# Designing a nanobody against a Rhizobium sigma-70 region 2 protein

The target is an RNA polymerase sigma-70 region 2 domain-containing protein from Rhizobium: MEQSHESVRENIVTNISRHRRLKAEIEELGPTFRSLAQALCKNPADAEDLVQELMAVTFANLDRFPDGMSLKSWMFENMYDSFRRKFDISK

The starting binder is a nanobody of 121 residues: EVQLVESGGGLVQPGGSLRLSCAASGFSPGNIQVIGWVRRAPGKGEELVAYIFIFYGSTDYADSVKGRFTISADISKNTAYLQMNSLRVEDTAVYYCAKFEDVDDTVTEHWGQGTLVTVSS

In silico complex, binder last:
């Protein structure tokens, strides 16, 4: 007798599909944000640290990404916040 | 080959704690993967209790367990955990671990055999 996992499966598969789409969009935006990090930071190592921080924060918070906001705008906010936390020592 | 081994179930008094483990054969860094806990209480349907995106770390919980249960993963041990605190009689169920993996835009799924949790005075 087949167990009905349909409701659970639908919930998780929907969330996986959303994450798949967002992951592809985030990766497509990689060059844009790497260029921005290089423009913000004085050296390549700090820029790479900033990009790694951006990616970690963005992926960890995908469930909180507002549907009405553009992903690019949201990632800009994340990068600027990360930059201020890691590197900005004056206002 | 994916194998899921659940452990940690048992009999506990209301207010007690248990930690369920779900040992997998491995996690593939390049694929989106989710470990979830699903429970089936006597005479009731299935409820998705909690899940975690393994490498991303995103989690979610059923409203009935928020604040009491915590899902986590130890990638180095290929294991996901469900910490269950402040247990209630209504948490009595068979708890199943399930792994979902996105492989080339197809979601595969694997289920454990289940572990019984009984909350009773």
């Amino acid at each position: 007798m087949e167990q009905s996992h349909e409701s659970v499966r639908e919930n998780i598969v929907t969330n996986i599909s959303r994450h798949r789409r967002l992951k592809a969009e985030i990766e497509e935006l990689g060059p844009t944000f790497r260029s921005l990090a290089q423009a913000l930071c004085k050296n390549p190592a700090d820029a790479e640290d900033l990009v790694q921080e951006l990616m970690a924060v963005t992926f960890a918070n995908l469930d909180r990404f507002p549907d009405g906001m553009s992903l690019k705008s949201w990632m800009f906010e994340n990068m600027y916040d990360s930059f201020r936390r890691k590197f900005d020592i004056s206002k | 080959e994916v194998q899921l081994v659940e452990s940690g179930g048992g009999l506990v008094q209301p207010g007690g704690s248990l930690r369920l483990s779900c040992a997998a054969s491995g996690f593939s860094p390049g694929n989106i993967q989710v470990i979830g806990w699903v429970r089936r209480a006597p005479g009731k349907g299935e409820e998705l209790v909690a899940y975690i995106f393994i490498f991303y770390g995103s989690t979610d919980y059923a409203d009935s367990v928020k604040g009491r249960f915590t899902i986590s993963a130890d990638i180095s041990k290929n294991t996901a955990y469900l910490q269950m605190n402040s247990l209630r009689v209504e948490d009595t169920a068979v708890y199943y671990c399930a792994k979902f993996e996105d492989v080339d835009d197809t979601v595969t799924e694997h289920w454990g055999q289940g572990t019984l949790v009984t909350v009773s005075s």

The site is mostly helical. Along one stretch of the target, hydrophobic Val8, Ile12, Val13 and Ile16 lie among His5, Arg9, Asn15, His19, Arg20 and Lys23. A second stretch runs from Phe59 to Arg64. Numbering is sequential along each chain, with no antibody numbering scheme applied.

All structures and outcomes here are computed predictions, untested by experiment. Each design makes substitutions in the current lead, the best binder so far, which at first is the starting nanobody.

## 1. Phe53→Arg and Phe100→Leu

Phe53 in the binder's CDR2 rests against target Asn15, Ile16 and His19, and Phe100 in CDR3 against target Arg9 and Ile12. Would swapping them for arginine and leucine improve the current lead?

No, the prediction is a large setback. The variant cannot be placed reliably on the target, so its contacts are unknown. Losing both rings beside the target's isoleucines is a plausible cause.

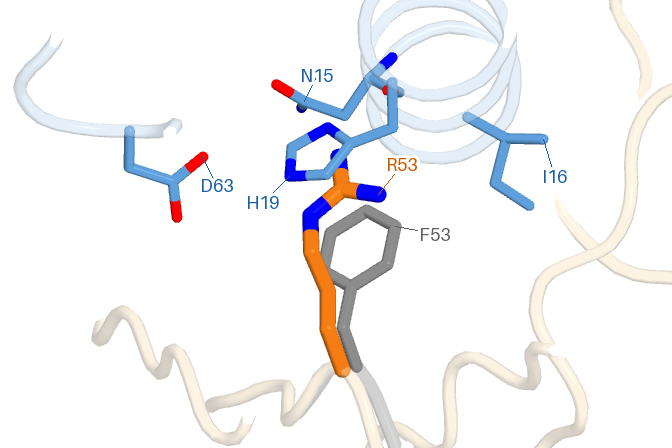
Phe53→Arg, laid onto the earlier design's pose, with the old side chain gray, the new one orange, and target Asn15, Ile16, His19 and Asp63 blue. Dashes in these pictures mark polar contacts in a single prediction; the text counts only contacts that most of the models share.

## 2. Ser58→Ile and Val107→Tyr

Ser58 in CDR2 hydrogen-bonds to the backbone of target Ala60, while Val107 in CDR3 touches target Val13 and Ile16. Would isoleucine and tyrosine in their places compromise the binder's hold?

Yes, the hold is predicted to weaken, and no dependable binding arrangement emerges. An isoleucine side chain cannot make serine's hydrogen bond, and tyrosine may crowd the helix; either could be responsible.

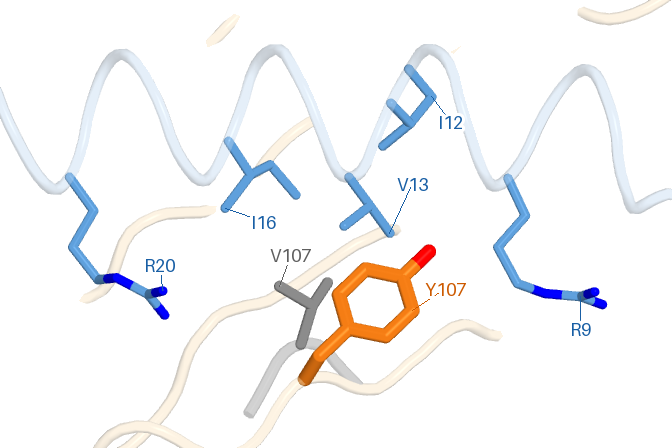
Val107→Tyr beside target Arg9, Ile12, Val13, Ile16 and Arg20.

## 3. Ser58→Phe and Asp102→Gln

Binder Ser58 bonds to target Ala60, and Asp102 in CDR3 touches target Ile16 and forms a salt bridge with Arg20. Do phenylalanine and glutamine here make the binder less effective?

Yes, it is predicted to be less effective. Its position on the target is uncertain, but the lost hydroxyl, the lost negative charge or both may matter.

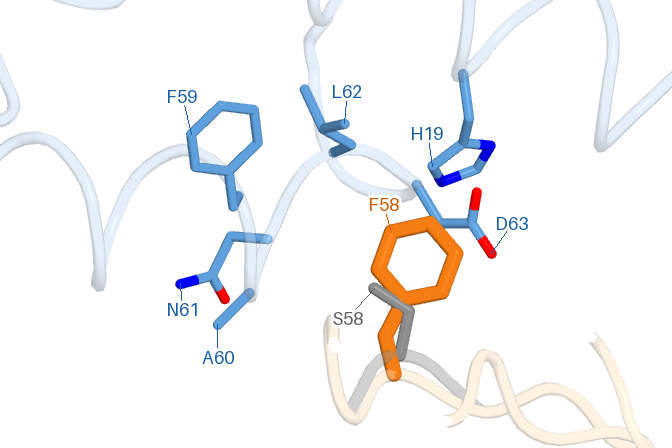
Ser58→Phe near target His19, Phe59, Ala60 and Asp63.

## 4. Tyr56→Trp and Ser58→His

Tyr56 in CDR2 lies against target His19 and Phe59, near the bond from binder Ser58 to target Ala60. What is the expected effect of tryptophan at 56 and histidine at 58?

Binding is expected to stay about the same, so neither is kept. Trp56 retains the old contacts and reaches target Leu62 and Asp63, while His58 trades the hydrogen bond for contact with Asp63. The added packing may simply offset that loss.

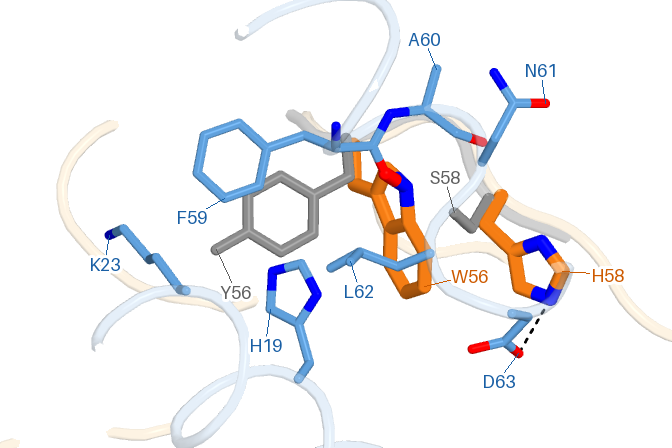
Tyr56→Trp and Ser58→His with target His19, Phe59, Ala60, Leu62 and Asp63.

## 5. Tyr56→Phe and Asp105→Gly

Binder Tyr56 touches target His19 and Phe59, and Asp105 in CDR3 forms a salt bridge with target Arg20. With phenylalanine and glycine instead, is binding tighter, looser or the same?

About the same, by prediction, and the current lead stays. Phe56 adds contacts with target Lys23 and Leu62, Gly105 only grazes Arg20, and binder Ile32 loses touch with target His19. Neither the tyrosine hydroxyl nor this salt bridge appears essential.

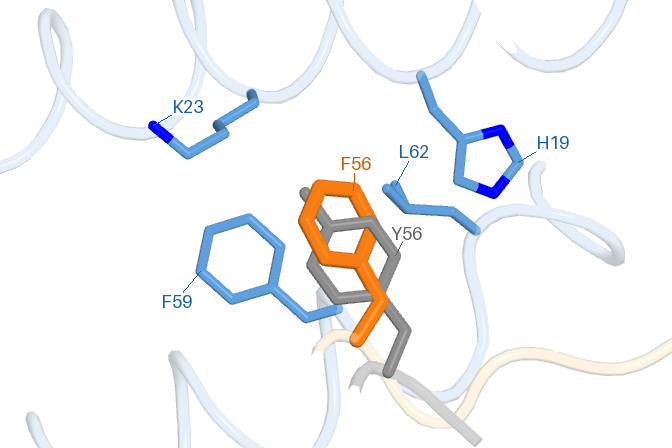
Tyr56→Phe among target His19, Lys23, Phe59 and Leu62.

## 6. Ser58→Leu, Phe100→Tyr and Asp102→Asn

In the current lead, Ser58 bonds to target Ala60, Phe100 covers target Arg9 and Ile12, and Asp102 pairs with target Arg20. Would this triple substitution be an improvement?

No, it is a large predicted setback, with no trustworthy pose to inspect. It removes a hydrogen-bonding group, adds a hydroxyl near hydrophobic surface and neutralizes a charge. Any of these could contribute.

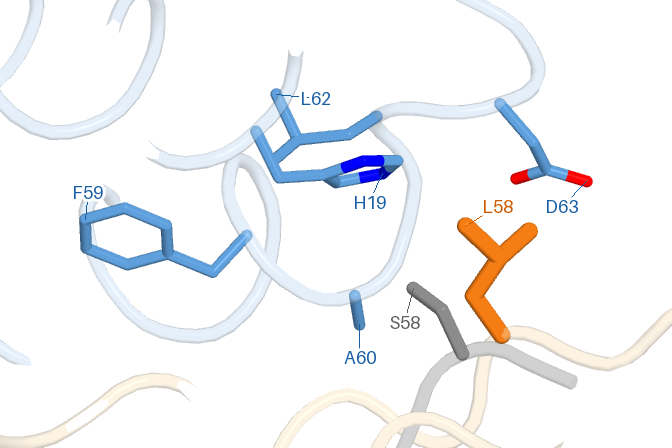
Ser58→Leu near target Phe59, Ala60, Leu62 and Asp63.

## 7. Asp105→Gly

Binder Asp105 lies against target Arg20 and pairs with its charge. Would glycine here, with nothing else changed, compromise the hold?

Probably not; the predicted hold is about the same, and the substitution is not kept. Gly105 hardly reaches Arg20, while framework Glu46 gains contact with target Ser4 and a bond to the backbone of target His5. The salt bridge seems dispensable, perhaps because binder Asp102 already pairs with the same arginine.

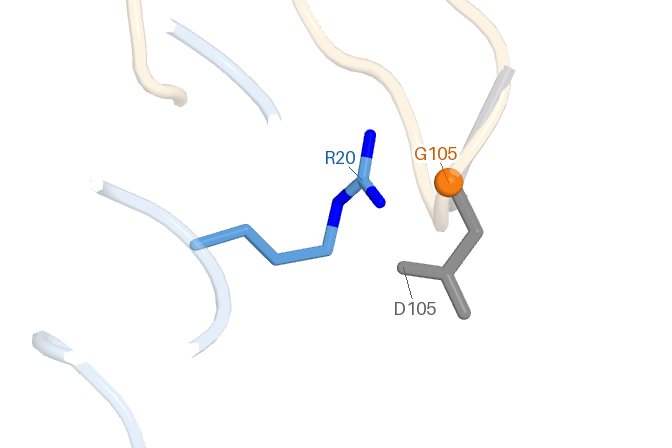
Asp105→Gly beside target Arg20.

## 8. Phe53→Leu

The ring of binder Phe53 spans target Asn15, Ile16 and His19. Does leucine render the binder less effective?

Yes, predicted binding is weaker, and the binder's placement becomes uncertain. Since this is the only substitution, it suggests that hydrophobicity alone is insufficient here. A broad, flat ring probably fits the helix better than a branched chain.

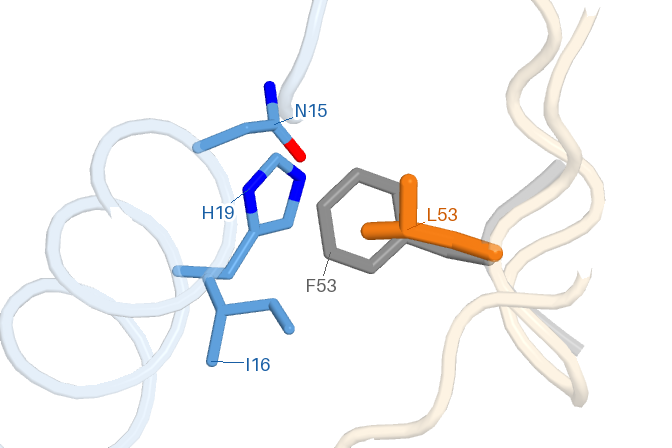
Phe53→Leu with target Asn15, Ile16 and His19.

## 9. Thr106→Ile

Thr106 sits in CDR3 but makes no consistent contact with the target. What effect is expected from isoleucine?

Essentially none is expected, and threonine stays. Ile106 also fails to engage the target, so its added hydrophobic surface presumably has nothing to cover.

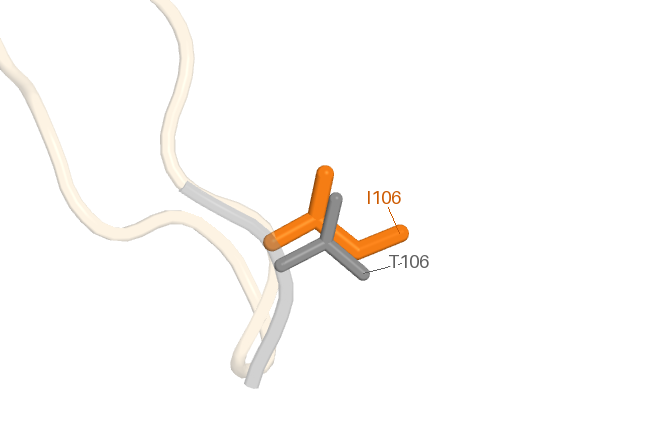
Thr106→Ile, with no target residue near enough to draw.

## 10. Tyr56→Leu and Asp102→Thr

Binder Tyr56 meets target His19 and Phe59, and binder Asp102 meets target Ile16 and Arg20. Do leucine and threonine give tighter, looser or unchanged binding?

Looser, the prediction says, with no reliable picture of the contacts. Every design that removes the charge of Asp102 has fared worse, which hints that its salt bridge matters, although other substitutions always accompany the change.

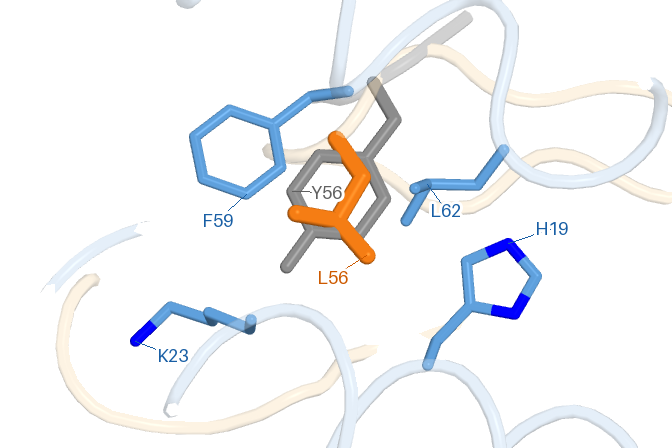
Tyr56→Leu among target His19, Lys23, Phe59 and Leu62.

## 11. Phe53→Met and Phe100→Arg

These two binder rings together cover target Arg9, Ile12, Asn15, Ile16 and His19. Would a variant with methionine and arginine improve on the current lead?

No, predicted binding falls sharply, and the complex is poorly defined. Methionine lacks the flat ring, and arginine would put a positive charge near target Arg9, so both could be unfavorable.

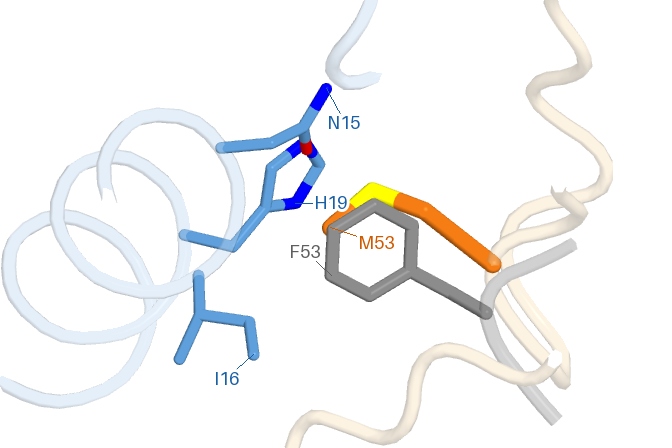
Phe53→Met with target Asn15, Ile16 and His19.

## 12. Tyr56→Glu and Asp105→Glu

Binder Tyr56 rests on target His19 and Phe59, while binder Asp105 pairs with target Arg20. Would glutamate at both positions compromise the hold?

Unlikely; the hold is predicted to tighten, and this becomes the current lead. Glu56 forms a salt bridge with target Lys23, still touches Phe59 and makes a backbone-to-backbone hydrogen bond with Ala60. Binder Ser58 gains a bond to the backbone of target Asp63. Glu105 touches target Arg20 without a salt bridge. The new polar contacts of CDR2 are the likelier explanation, though neither substitution is tested alone.

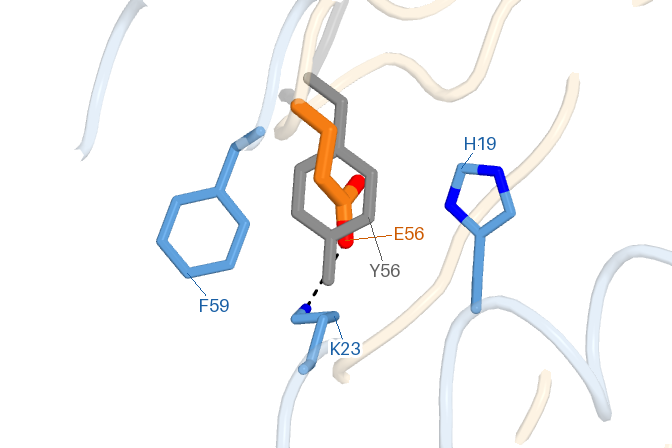
Tyr56→Glu with target His19, Lys23 and Phe59.

## 13. Tyr51→His

Tyr51 in CDR2 touches target Ile12 and hydrogen-bonds to Asn15. Does histidine make the binder less effective?

No, it is predicted to be more effective, and His51 joins the current lead. The smaller ring hydrogen-bonds to target Asp63. That bond may explain the gain, which comes even though binder Asp60 now sits close to the like charge of Asp63.

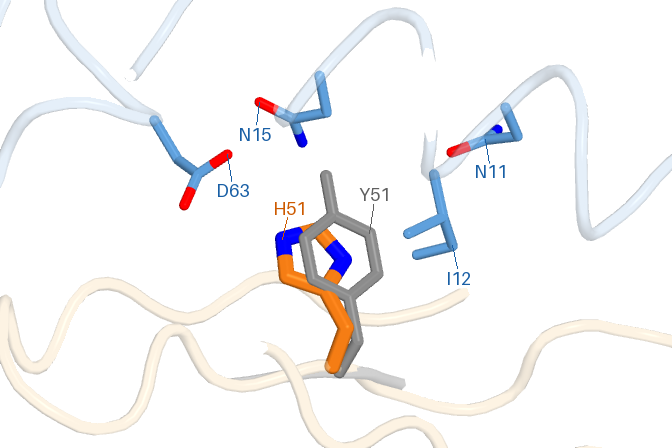
Tyr51→His with target Asn11, Ile12, Asn15 and Asp63.

## 14. Asn31→Val

Asn31 in CDR1 has no lasting contact with the target. How is valine expected to affect binding?

No appreciable change is expected, and asparagine stays. Val31 makes no steady contact either, which probably explains why the switch from polar to hydrophobic matters so little.

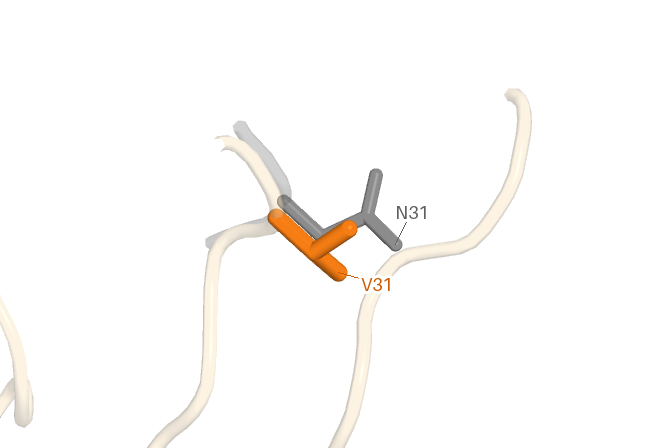
Asn31→Val, with no target residue near enough to draw.

## 15. Val34→Leu and Phe53→Asn

Val34 in CDR1 sits against target Ile12 and Ile16, and binder Phe53 against target Asn15, Ile16 and His19. What is the verdict on leucine and asparagine: tighter, looser or the same?

Much looser, as modelled, so the pair is dropped. Leu34 touches only Ile12, and Asn53 scarcely brushes His19. Binder Glu56 gains a hydrogen bond to target His19 but loses its salt bridge with Lys23, and binder Phe100 loses contact with target Arg9. Given design 8, the missing ring is the main suspect.

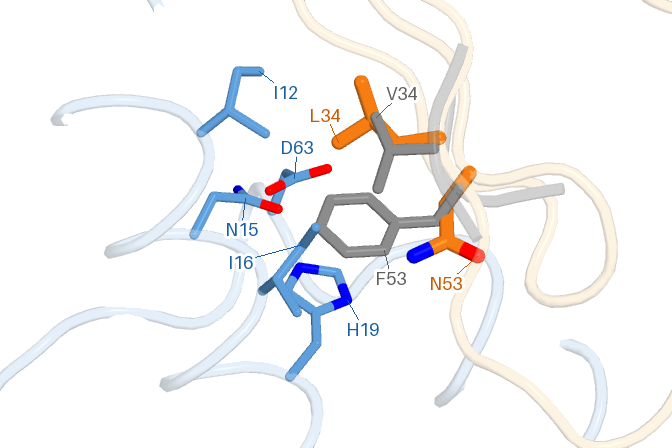
Phe53→Asn and Val34→Leu with target Ile12, Asn15, Ile16 and His19.

## 16. Val34→Leu, Ile54→Val and Glu109→Asp

Binder Val34 touches target Ile12 and Ile16, Ile54 in CDR2 has no regular target contact, and Glu109 in CDR3 forms a salt bridge with target Arg9. Would these three substitutions improve the current lead?

Yes, an improvement is predicted, and all three carry forward. Leu34 touches both isoleucines, Val54 stays out of the interface, and Asp109 keeps the salt bridge. Binder His51, Glu56 and Phe100 gain packing against target Asp63, His19 and Ile16, respectively, while binder Ile32 loses target Ile16 and binder Leu48 loses target Val8. The interface may settle into a better fit, but the contacts single out no one substitution.

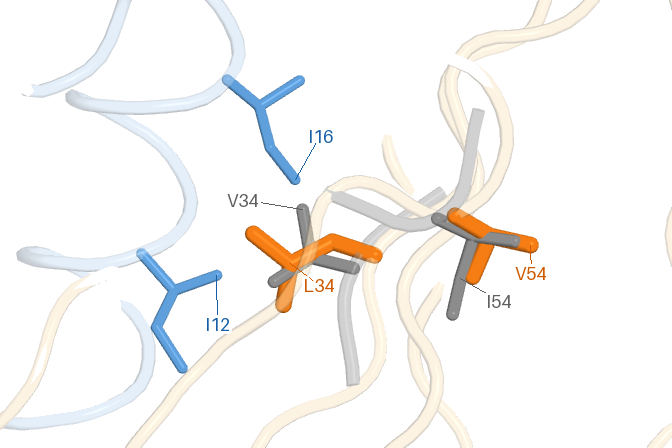
Val34→Leu and Ile54→Val with target Ile12 and Ile16.

## 17. Leu34→Val, His51→Tyr and Glu56→Tyr

In the current lead, Leu34 touches target Ile12 and Ile16, His51 bonds to target Asn15 and Asp63, and Glu56 pairs with target Lys23 while touching His19 and Phe59. Would restoring the starting residues here compromise the hold?

Yes, the predicted hold weakens greatly, and the current lead stands. Val34 still touches both isoleucines. Tyr51 meets target Ile12 and Asn15 but loses Asp63, and Tyr56 meets target His19, Phe59 and Leu62 but loses Lys23. Giving up these two charged partners probably matters, consistent with designs 12 and 13.

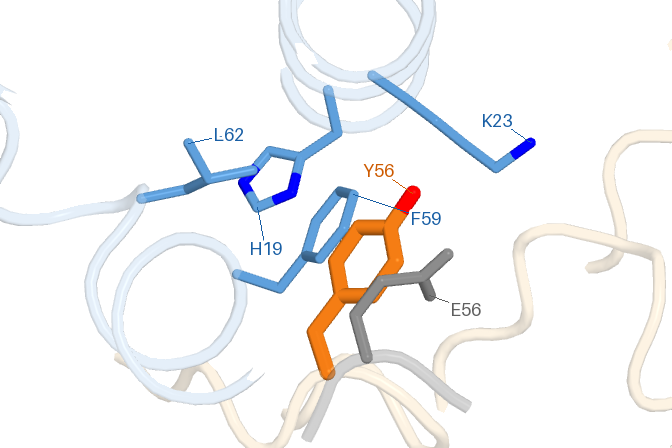
Glu56→Tyr among target His19, Lys23, Phe59 and Leu62.

## What the target wants from a binder

The best overall is design 16, predicted to bind far better than the starting nanobody. It carries Val34→Leu, Tyr51→His, Ile54→Val, Tyr56→Glu, Asp105→Glu and Glu109→Asp.

Its sequence is: EVQLVESGGGLVQPGGSLRLSCAASGFSPGNIQLIGWVRRAPGKGEELVAHIFVFEGSTDYADSVKGRFTISADISKNTAYLQMNSLRVEDTAVYYCAKFEDVDETVTDHWGQGTLVTVSS

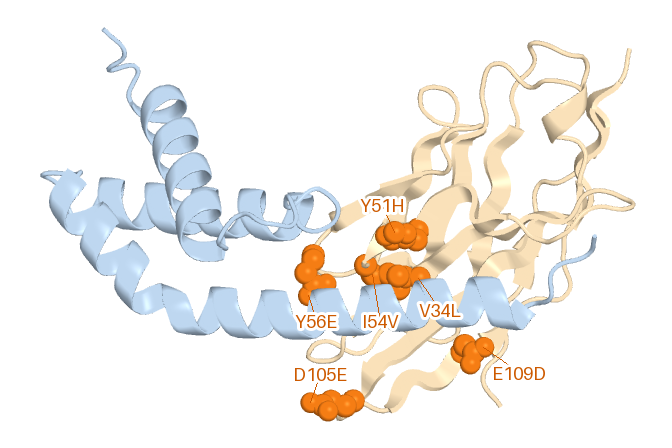
The final complex, with the target pale blue, the binder pale orange and the side chains that differ from the start as orange spheres.

The predictions favor a hydrophobic center, with binder Leu34, Phe53, Phe100 and Val107 covering the helix face around target Ile12 and Ile16. The evidence is clearest for the aromatic ring at 53, since the other positions change only in combinations.

Around that center, they favor polar side chains with matching partners: histidine at 51 for target Asn15 and Asp63, glutamate at 56 for target Lys23, aspartate at 102 for target Arg20, and an acidic residue at 109 for target Arg9. Serine at 58 supplies further hydrogen bonding to target Asp63.

The predictions argue against giving up Phe53 and, less conclusively, against replacing Phe100, neutralizing Asp102, making position 58 hydrophobic or putting a bulky ring at 107. They show little need for a salt bridge from 105, and no benefit from hydrophobic side chains at 31 or 106, which do not engage the target.